# Mutating a helical minibinder against ribosomal protein uL22

The target is bacterial uL22, a protein of the large ribosomal subunit.

Target sequence: MQATAKQTDIKMTPRKLRRVINEVRGKAAADAMRMLKFMPYFAARVVEHNLTAAIANAAQKFGGRAEELKITEIFADESVTLKRARPRAQGRMYKRFKRTSHLTIKLTKN

The binding site spans the target's helical residues Arg15, Arg19, Glu23, Arg34, Met35 and Phe38, along with its loop residues Lys27, Met39, Pro40 and Tyr41. The binder is a 73-residue miniprotein that meets this surface with two helices.

Starting binder sequence: SELSEDVEEDAEAIQFYASTLIRYLRSIRRNGEDPNSPENVETLSTLIELFQSSIRRFIRDVREEAEEEEEDD

Predicted structure:
């Protein structure tokens, strides 16, 4: 029994996400939630949000509780990096987009 | 050589978790809570684990930088 949560176009590099991901990979979802709440990184908030969604998906799908769920897969993929936008005629300012990430979390019961 | 971003981030994490632990203990005392309640034991255990992990990562990153400098010599 597994449940998944995925977020695309996260405005941070996979390196920043992986520092958080590596701390929680393989943990019970409940333990991971406790750890994430105290991490000082914005990446921890992103992982925490997606873990909360995955736990809710598991509860709906097969009645899983956070104590029974294990983070069996968690990874960040690199997504398309946009080049720095050049200034154009006044009226619009374009922000430069750097490398972004996709985050996937899979929870398994048993 | 230069202090890497990874080593600096690890040191900041060590400081953060130590400070968070102190604030948590002060909160328990201020509120008259039982430090041995299940919730407080779980929280303190989590903070200690994060603190220990940050120290291990700091040591590992420092060692990796020292090894890289020796190879460059």
């Amino acid at each position: 029994m597994q449940a998944t949560a995925k977020q695309t176009d996260i405005k941070m590099t996979p390196r920043k996400l992986r520092r958080v991901i590596n701390e929680v990979r393989g943990k019970a979802a409940a333990d991971a939630m406790r750890m994430l709440k105290f991490m000082p990184y914005f990446a921890a908030r992103v992982v925490e949000h997606n873990l909360t969604a995955a736990i809710a998906n598991a509860a709906q799908k097969f009645g899983g509780r956070a104590e029974e769920l294990k983070i069996t897969e968690i990874f960040a993929d690199e997504s398309v990096t946009l080049k720095r936008a050049r200034p154009r005629a006044q009226g619009r300012m374009y922000k430069r987009f750097k490398r972004t990430s996709h985050l996937t979390i899979k929870l398994t019961k048993n | 050589s230069e202090l890497s971003e990874d080593v600096e981030e690890d040191a900041e994490a060590i400081q953060f978790y130590a400070s968070t632990l102190i604030r948590y203990l002060r909160s328990i005392r201020r509120n008259g809570e039982d430090p041995n309640s299940p919730e407080n034991v779980e929280t303190l255990s989590t903070l200690i684990e994060l603190f220990q992990s940050s120290i291990r990562r700091f040591i590992r990153d420092v060692r990796e930088e020292a090894e890289e400098e020796e190879e460059d010599d």

All structures and binding changes here are computed by a model, and none is measured. Each round mutates the best design so far, and mutations carry forward only where stated.

## Round 1: glutamate in place of Leu47

Problem: What does glutamate in place of Leu47, in the binder's second helix, do to the complex?

Solution: It is predicted to be strongly deleterious. Leu47 rests against the target's Phe38, and with glutamate the binder cannot be reliably placed on the target. A likely reason is that a carboxylate is costly to remove from water and gains little from an aromatic ring.

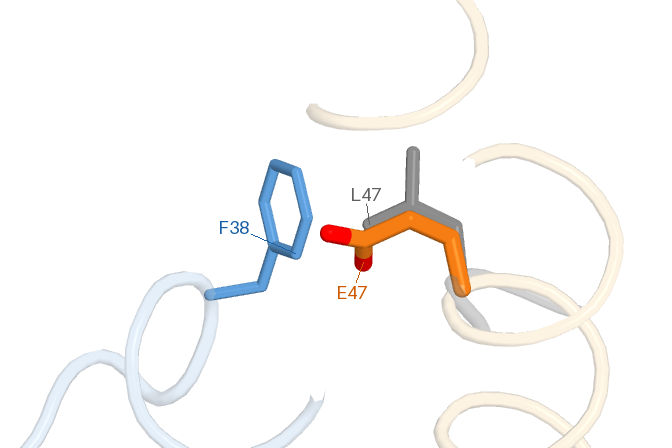
Glutamate (orange) in place of Leu47 (gray) is shown near the target's Phe38 (blue), with the variant laid onto the earlier design's pose. Here and below, any dashes link polar atoms that lie close in one sampled model; a bond that most other predictions lack is treated as absent in the text.

## Round 2: leucine in place of Glu42

Problem: How does leucine in place of Glu42, in the second helix, fare?

Solution: The mutation is predicted to be beneficial and carries forward. Glu42 lies against the target's Arg34 and forms a salt bridge with it, while leucine keeps only the packing. The bridge seems dispensable, as exposed ones often are, though the contacts alone do not explain the gain.

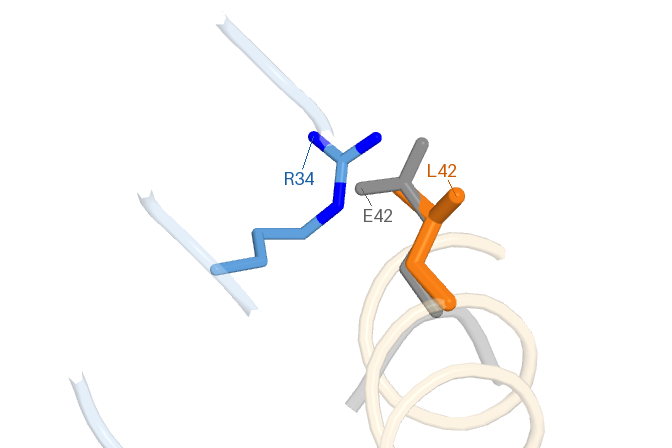
Leucine in place of Glu42 is shown with the target's Arg34.

## Round 3: serine in place of Thr43

Problem: One position along, what follows from serine in place of Thr43?

Solution: Serine is predicted to stabilize the complex and is kept. Either residue touches the target's Phe38. Serine retains the hydroxyl but lacks threonine's methyl group, which may let the helix settle more comfortably against the ring.

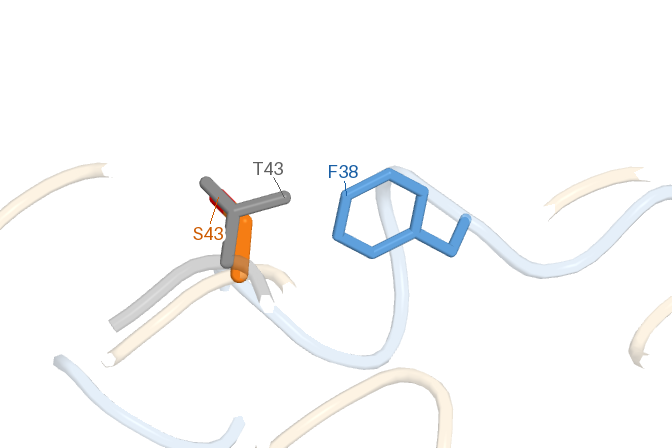
Serine in place of Thr43 appears beside the target's Phe38.

## Round 4: isoleucine in place of Leu42 and Leu50

Problem: What happens with isoleucine in place of both Leu42 and Leu50 in the second helix?

Solution: Together they are predicted to destabilize the complex greatly. Position 42 still meets the target's Arg34, while position 50 keeps the target's Met35 but trades Met39 for Phe38. Isoleucine branches nearer the backbone, which could disturb packing or the helix itself. Neither mutation can be blamed individually.

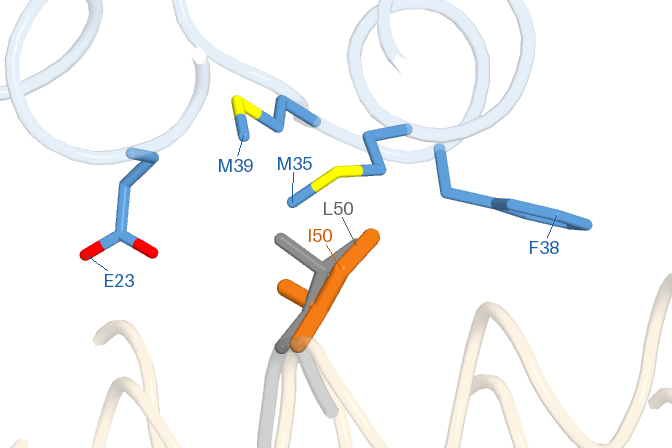
Isoleucine in place of Leu50 is shown with the target's Glu23, Met35, Phe38 and Met39.

## Round 5: serine in place of Tyr17, valine in place of Ser43

Problem: How does serine in place of Tyr17, in the first helix, combine with valine in place of Ser43, in the second?

Solution: The pair is predicted to be highly deleterious. Tyr17 had covered the target's Pro40 and Ser43 its Phe38, but the variant has no dependable bound arrangement. Losing an aromatic ring against proline, crowding position 43 with a branched side chain, or both could be responsible.

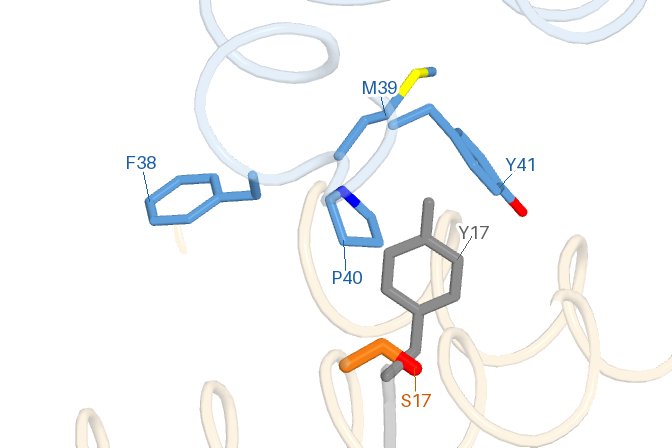
Serine in place of Tyr17 appears with the target's Phe38, Met39, Pro40 and Tyr41.

## Round 6: histidine in place of Leu47

Problem: What is the effect of histidine in place of Leu47 in the second helix?

Solution: Histidine is predicted to destabilize the complex severely. Where leucine nestled against the target's Phe38, the model now finds no trustworthy placement for the binder. Histidine is mostly uncharged, so its polarity or flat shape may be enough to spoil this contact.

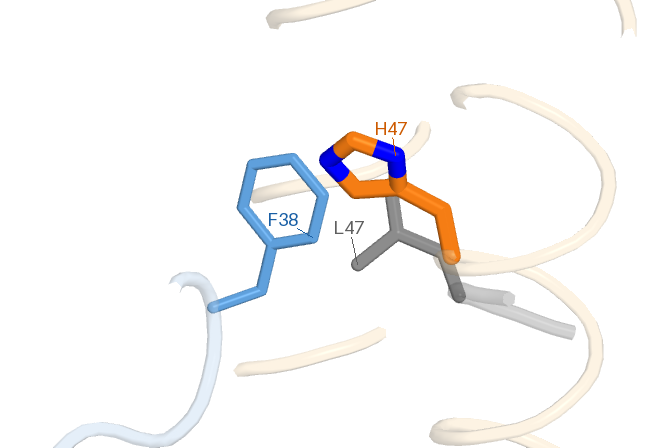
Histidine in place of Leu47 is drawn with the target's Phe38.

## Round 7: serine in place of Thr46

Problem: How does the design respond to serine in place of Thr46 in the second helix?

Solution: The change is predicted to be neutral, so threonine stays. Thr46 touches the target's Arg34, Met35 and Phe38, whereas serine reaches only Met35. New packing elsewhere may compensate: the binder's Tyr24 meets the target's Phe38, and the binder's Glu49 meets the target's Met35.

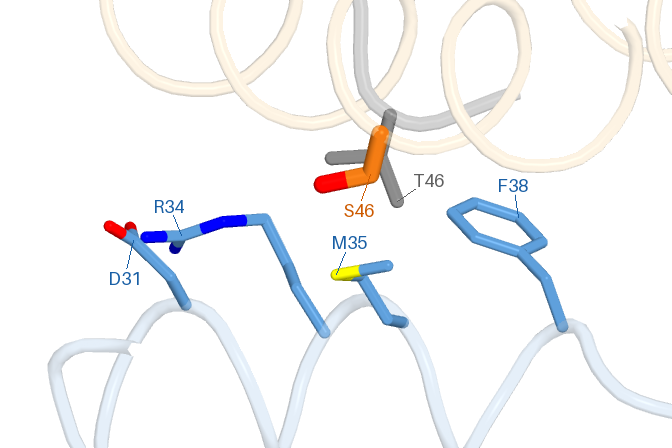
Serine in place of Thr46 is shown among the target's Asp31, Arg34, Met35 and Phe38.

## Round 8: phenylalanine in place of Leu47

Problem: What comes of phenylalanine in place of Leu47 in the second helix?

Solution: It is predicted to be strongly deleterious. The new ring still contacts the target's Phe38, as leucine did, so a nonpolar contact alone appears insufficient. Leucine's smaller, more flexible side chain probably fits in a way that a rigid ring cannot.

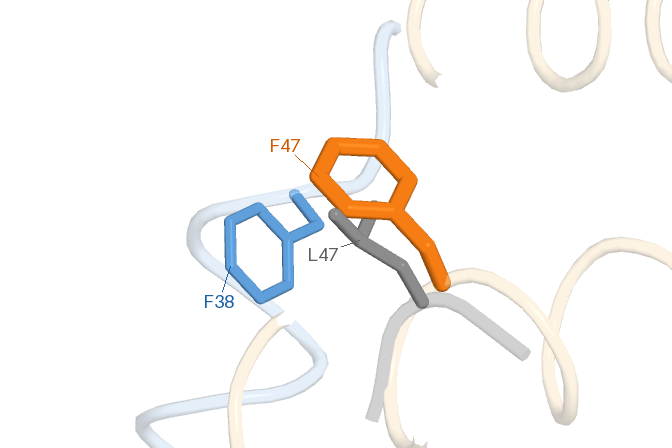
Phenylalanine in place of Leu47 appears next to the target's Phe38.

## Round 9: histidine in place of Leu50

Problem: A helical turn further on, how does histidine in place of Leu50 perform?

Solution: This mutation is predicted to destabilize the complex sharply. Histidine preserves leucine's contacts with the target's Met35 and Met39 and even adds a hydrogen bond to the Met35 backbone. That bond may not repay the cost of fitting a polar ring against the methionines.

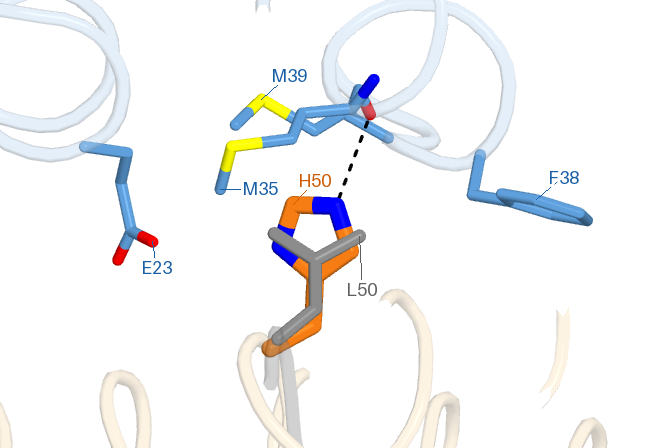
Histidine in place of Leu50 is drawn with the target's Glu23, Met35, Phe38 and Met39.

## Round 10: glutamine in place of Glu9

Problem: In the first helix, what does glutamine in place of Glu9 do?

Solution: Its effect is predicted to be neutral, and it is not kept. Glu9 forms salt bridges with the target's Arg15 and Arg19, while glutamine only grazes Arg19. The binder's Asp6 picks up a bridge to that arginine, perhaps covering the loss.

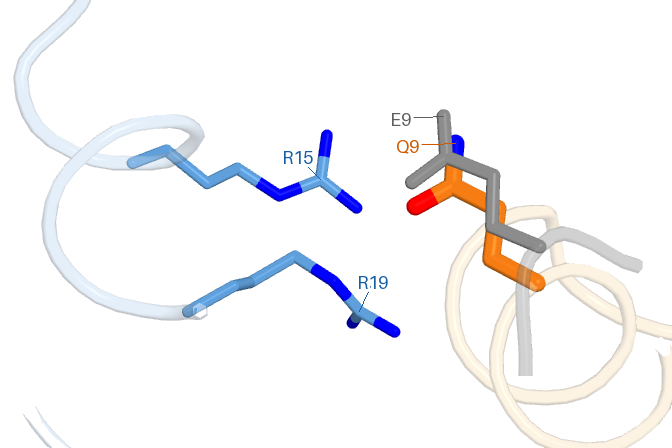
Glutamine in place of Glu9 is shown with the target's Arg15 and Arg19.

## Round 11: arginine in place of Glu12, histidine in place of Phe16

Problem: What results from arginine in place of Glu12 with histidine in place of Phe16, both in the first helix?

Solution: The combination is predicted to be neutral and is set aside. Position 12 has no lasting contact with the target either way. His16 keeps phenylalanine's contact with the target's Pro40 and adds a hydrogen bond to the backbone of its Phe38. The binder's Arg57 also gains a hydrogen bond to the target's Tyr41. These bonds may merely replace ones made with water, or the mutations may offset each other.

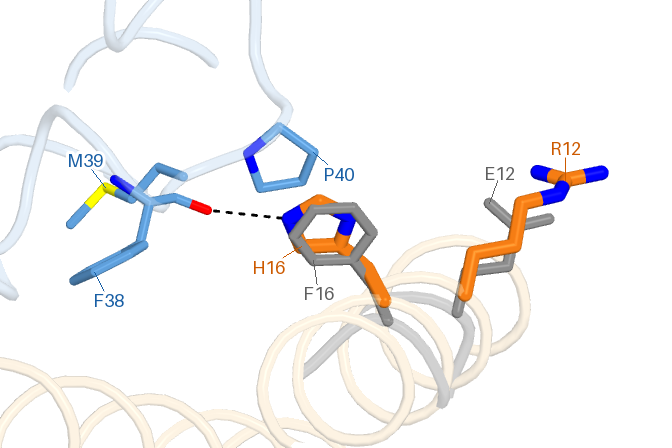
Histidine in place of Phe16 and arginine in place of Glu12 appear with the target's Phe38, Met39 and Pro40.

## Round 12: lysine in place of Leu47 and Glu49

Problem: How does lysine in place of both Leu47 and Glu49, in the second helix, affect the complex?

Solution: The double mutation is predicted to be severely deleterious. Leu47 had leaned on the target's Phe38 and Glu49 had paired with its Lys27, but now no convincing bound structure emerges. Lysine plausibly brings charge into a nonpolar contact at 47 and repulsion at 49, though their shares cannot be separated.

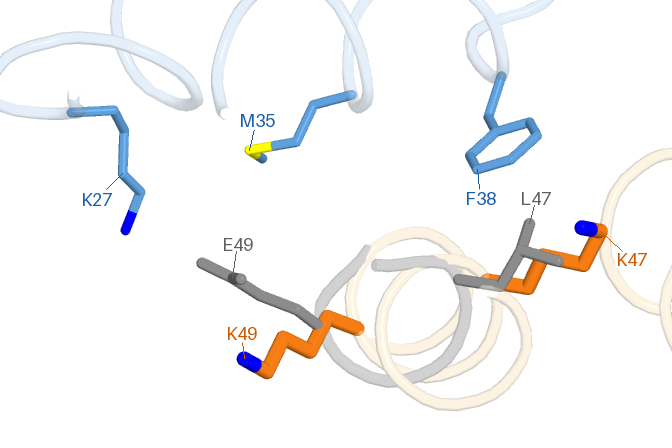
Lysines in place of Leu47 and Glu49 are shown with the target's Lys27, Met35 and Phe38.

## Round 13: glutamate in place of Ala66

Problem: Toward the end of the second helix, what does glutamate in place of Ala66 change?

Solution: It is predicted to be neutral, and alanine remains. Neither side chain consistently reaches the target, which probably explains why the added charge matters so little.

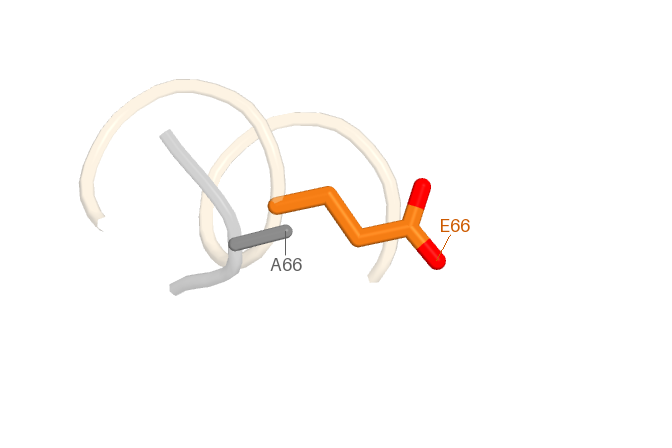
Glutamate in place of Ala66 is shown, with no target residue near enough to draw.

## Round 14: leucine in place of Glu9, histidine in place of Phe16

Problem: What happens when the first helix carries leucine in place of Glu9 and histidine in place of Phe16?

Solution: The pair is predicted to stabilize the complex, and both mutations carry forward. Leu9 gives up glutamate's salt bridges to the target's Arg15 and Arg19 and instead lies against Arg19, which gains a bridge from the binder's Asp6. His16 again touches the target's Pro40 and hydrogen-bonds to its Phe38 backbone.

Leucine may cover the arginine's hydrocarbon stem while aspartate serves its charged tip. Round 11 hints that histidine is not sufficient, but neither mutation is tested alone, so the credit belongs to the pair.

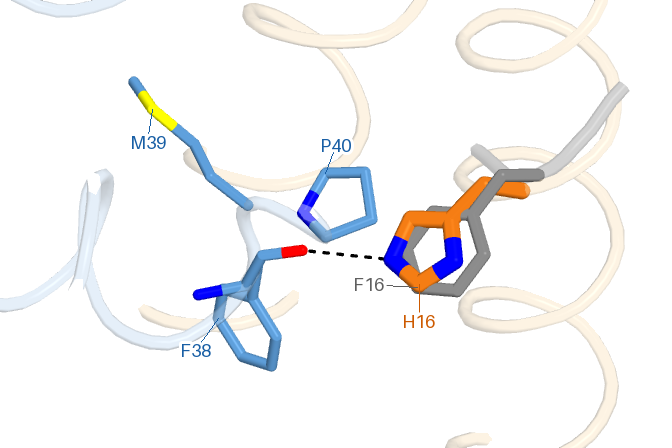
Histidine in place of Phe16 is drawn with the target's Phe38, Met39 and Pro40.

## Round 15: tryptophan in place of Tyr24, glutamine in place of Glu49

Problem: How does tryptophan in place of Tyr24, in the first helix, fare alongside glutamine in place of Glu49, in the second?

Solution: This variant is predicted to be deleterious. Neither ring at position 24 holds a persistent target contact, while Glu49's salt bridge to the target's Lys27 fades to a glancing touch. The lost charge pair is a plausible cause, although an indirect effect of tryptophan remains possible.

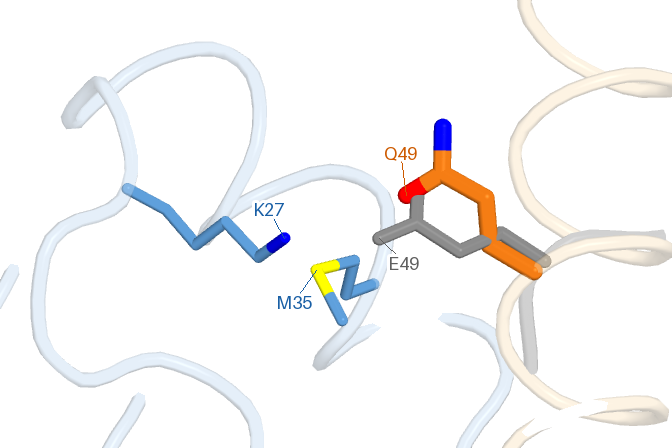
Glutamine in place of Glu49 appears with the target's Lys27 and Met35.

## Round 16: aspartate in place of Leu42

Problem: What is the outcome of aspartate in place of Leu42 in the second helix?

Solution: Aspartate is predicted to be neutral, so leucine stays. Both rest against the target's Arg34. This argues against reading round 2 as a simple reward for removing charge. Leucine and aspartate are both shorter than glutamate, so reach may matter more.

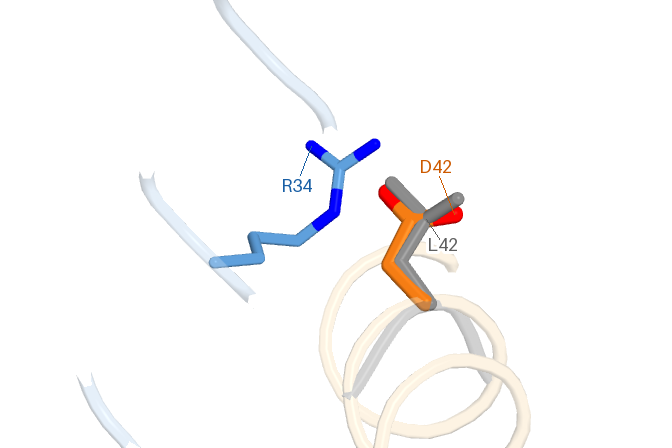
Aspartate in place of Leu42 is shown beside the target's Arg34.

## Round 17: phenylalanine in place of Leu50

Problem: How does the complex respond to phenylalanine in place of Leu50 in the second helix?

Solution: The mutation is predicted to destabilize it greatly. Leucine here touches the target's Met35, and phenylalanine extends to its Phe38 and Met39 as well. However, the binder's Thr46 loses the target's Arg34, and the binder's Glu49 loses its bridge to the target's Lys27. The bulky ring may wedge neighbouring contacts apart.

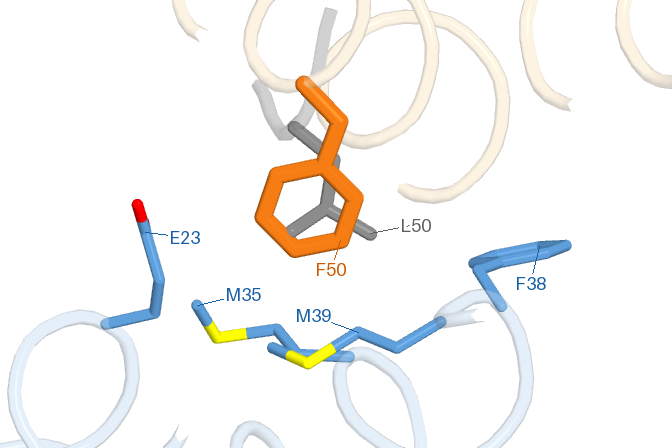
Phenylalanine in place of Leu50 appears with the target's Glu23, Met35, Phe38 and Met39.

## Round 18: serine in place of Thr46

Problem: With Leu9 and His16 now in the binder, what does serine in place of Thr46 do?

Solution: Once more it is predicted to be neutral and is not adopted. Serine keeps the target's Met35 and Phe38 but loses its Arg34, while the binder's Glu2 gains a salt bridge to the target's Arg15. Threonine's methyl group seems to contribute little overall.

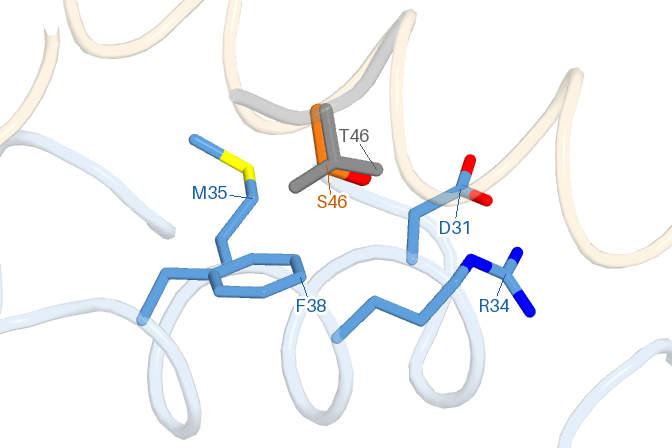
Serine in place of Thr46 is drawn with the target's Asp31, Arg34, Met35 and Phe38.

## The resulting design

The best design overall comes from round 14. It has leucine in place of both Glu9 and Glu42, histidine in place of Phe16 and serine in place of Thr43. Together these are predicted to stabilize the complex greatly relative to the start, and the interface is modelled with confidence.

Final binder sequence: SELSEDVELDAEAIQHYASTLIRYLRSIRRNGEDPNSPENVLSLSTLIELFQSSIRRFIRDVREEAEEEEEDD

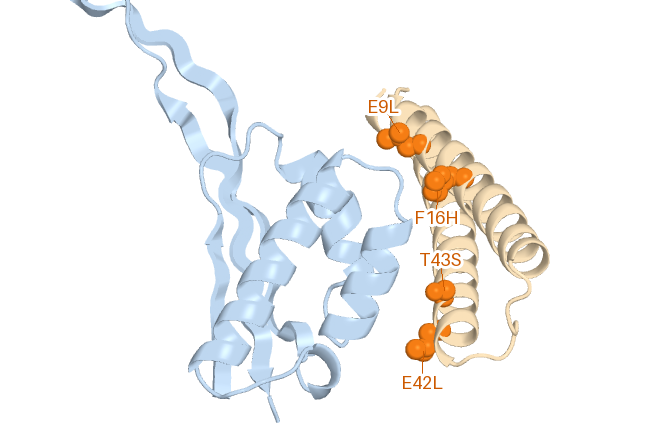
The whole final complex shows the target in pale blue and the binder in pale orange, with side chains that differ from the start as orange spheres.

## What uL22 wants from a binder

The predictions favor leucine at binder positions 47 and 50, against the target's Phe38 and Met35. Every variant that alters either is predicted to be strongly deleterious, which argues against charge at 47 and rings at both. Nearby, they favor serine at 43 and accept threonine or serine at 46.

On the first helix, the favored design sets Thr20 against the target's Phe38 and the rings of His16 and Tyr17 against its Pro40. His16 is favored in combination with Leu9, which lies on the target's Arg19.

Around this core, the favored design matches charges: the binder's Asp6 and Asp10 face the target's Arg15 and Arg19 patch, Glu49 pairs with the target's Lys27, and Arg57 with the target's Glu23. Keeping the binder's Tyr17 and Glu49 looks prudent, although that evidence comes from paired mutations. At binder position 42, leucine or aspartate suits the target's Arg34. Above all, the predictions discourage adding a hydrogen bond or extra bulk at the expense of the central leucines' fit.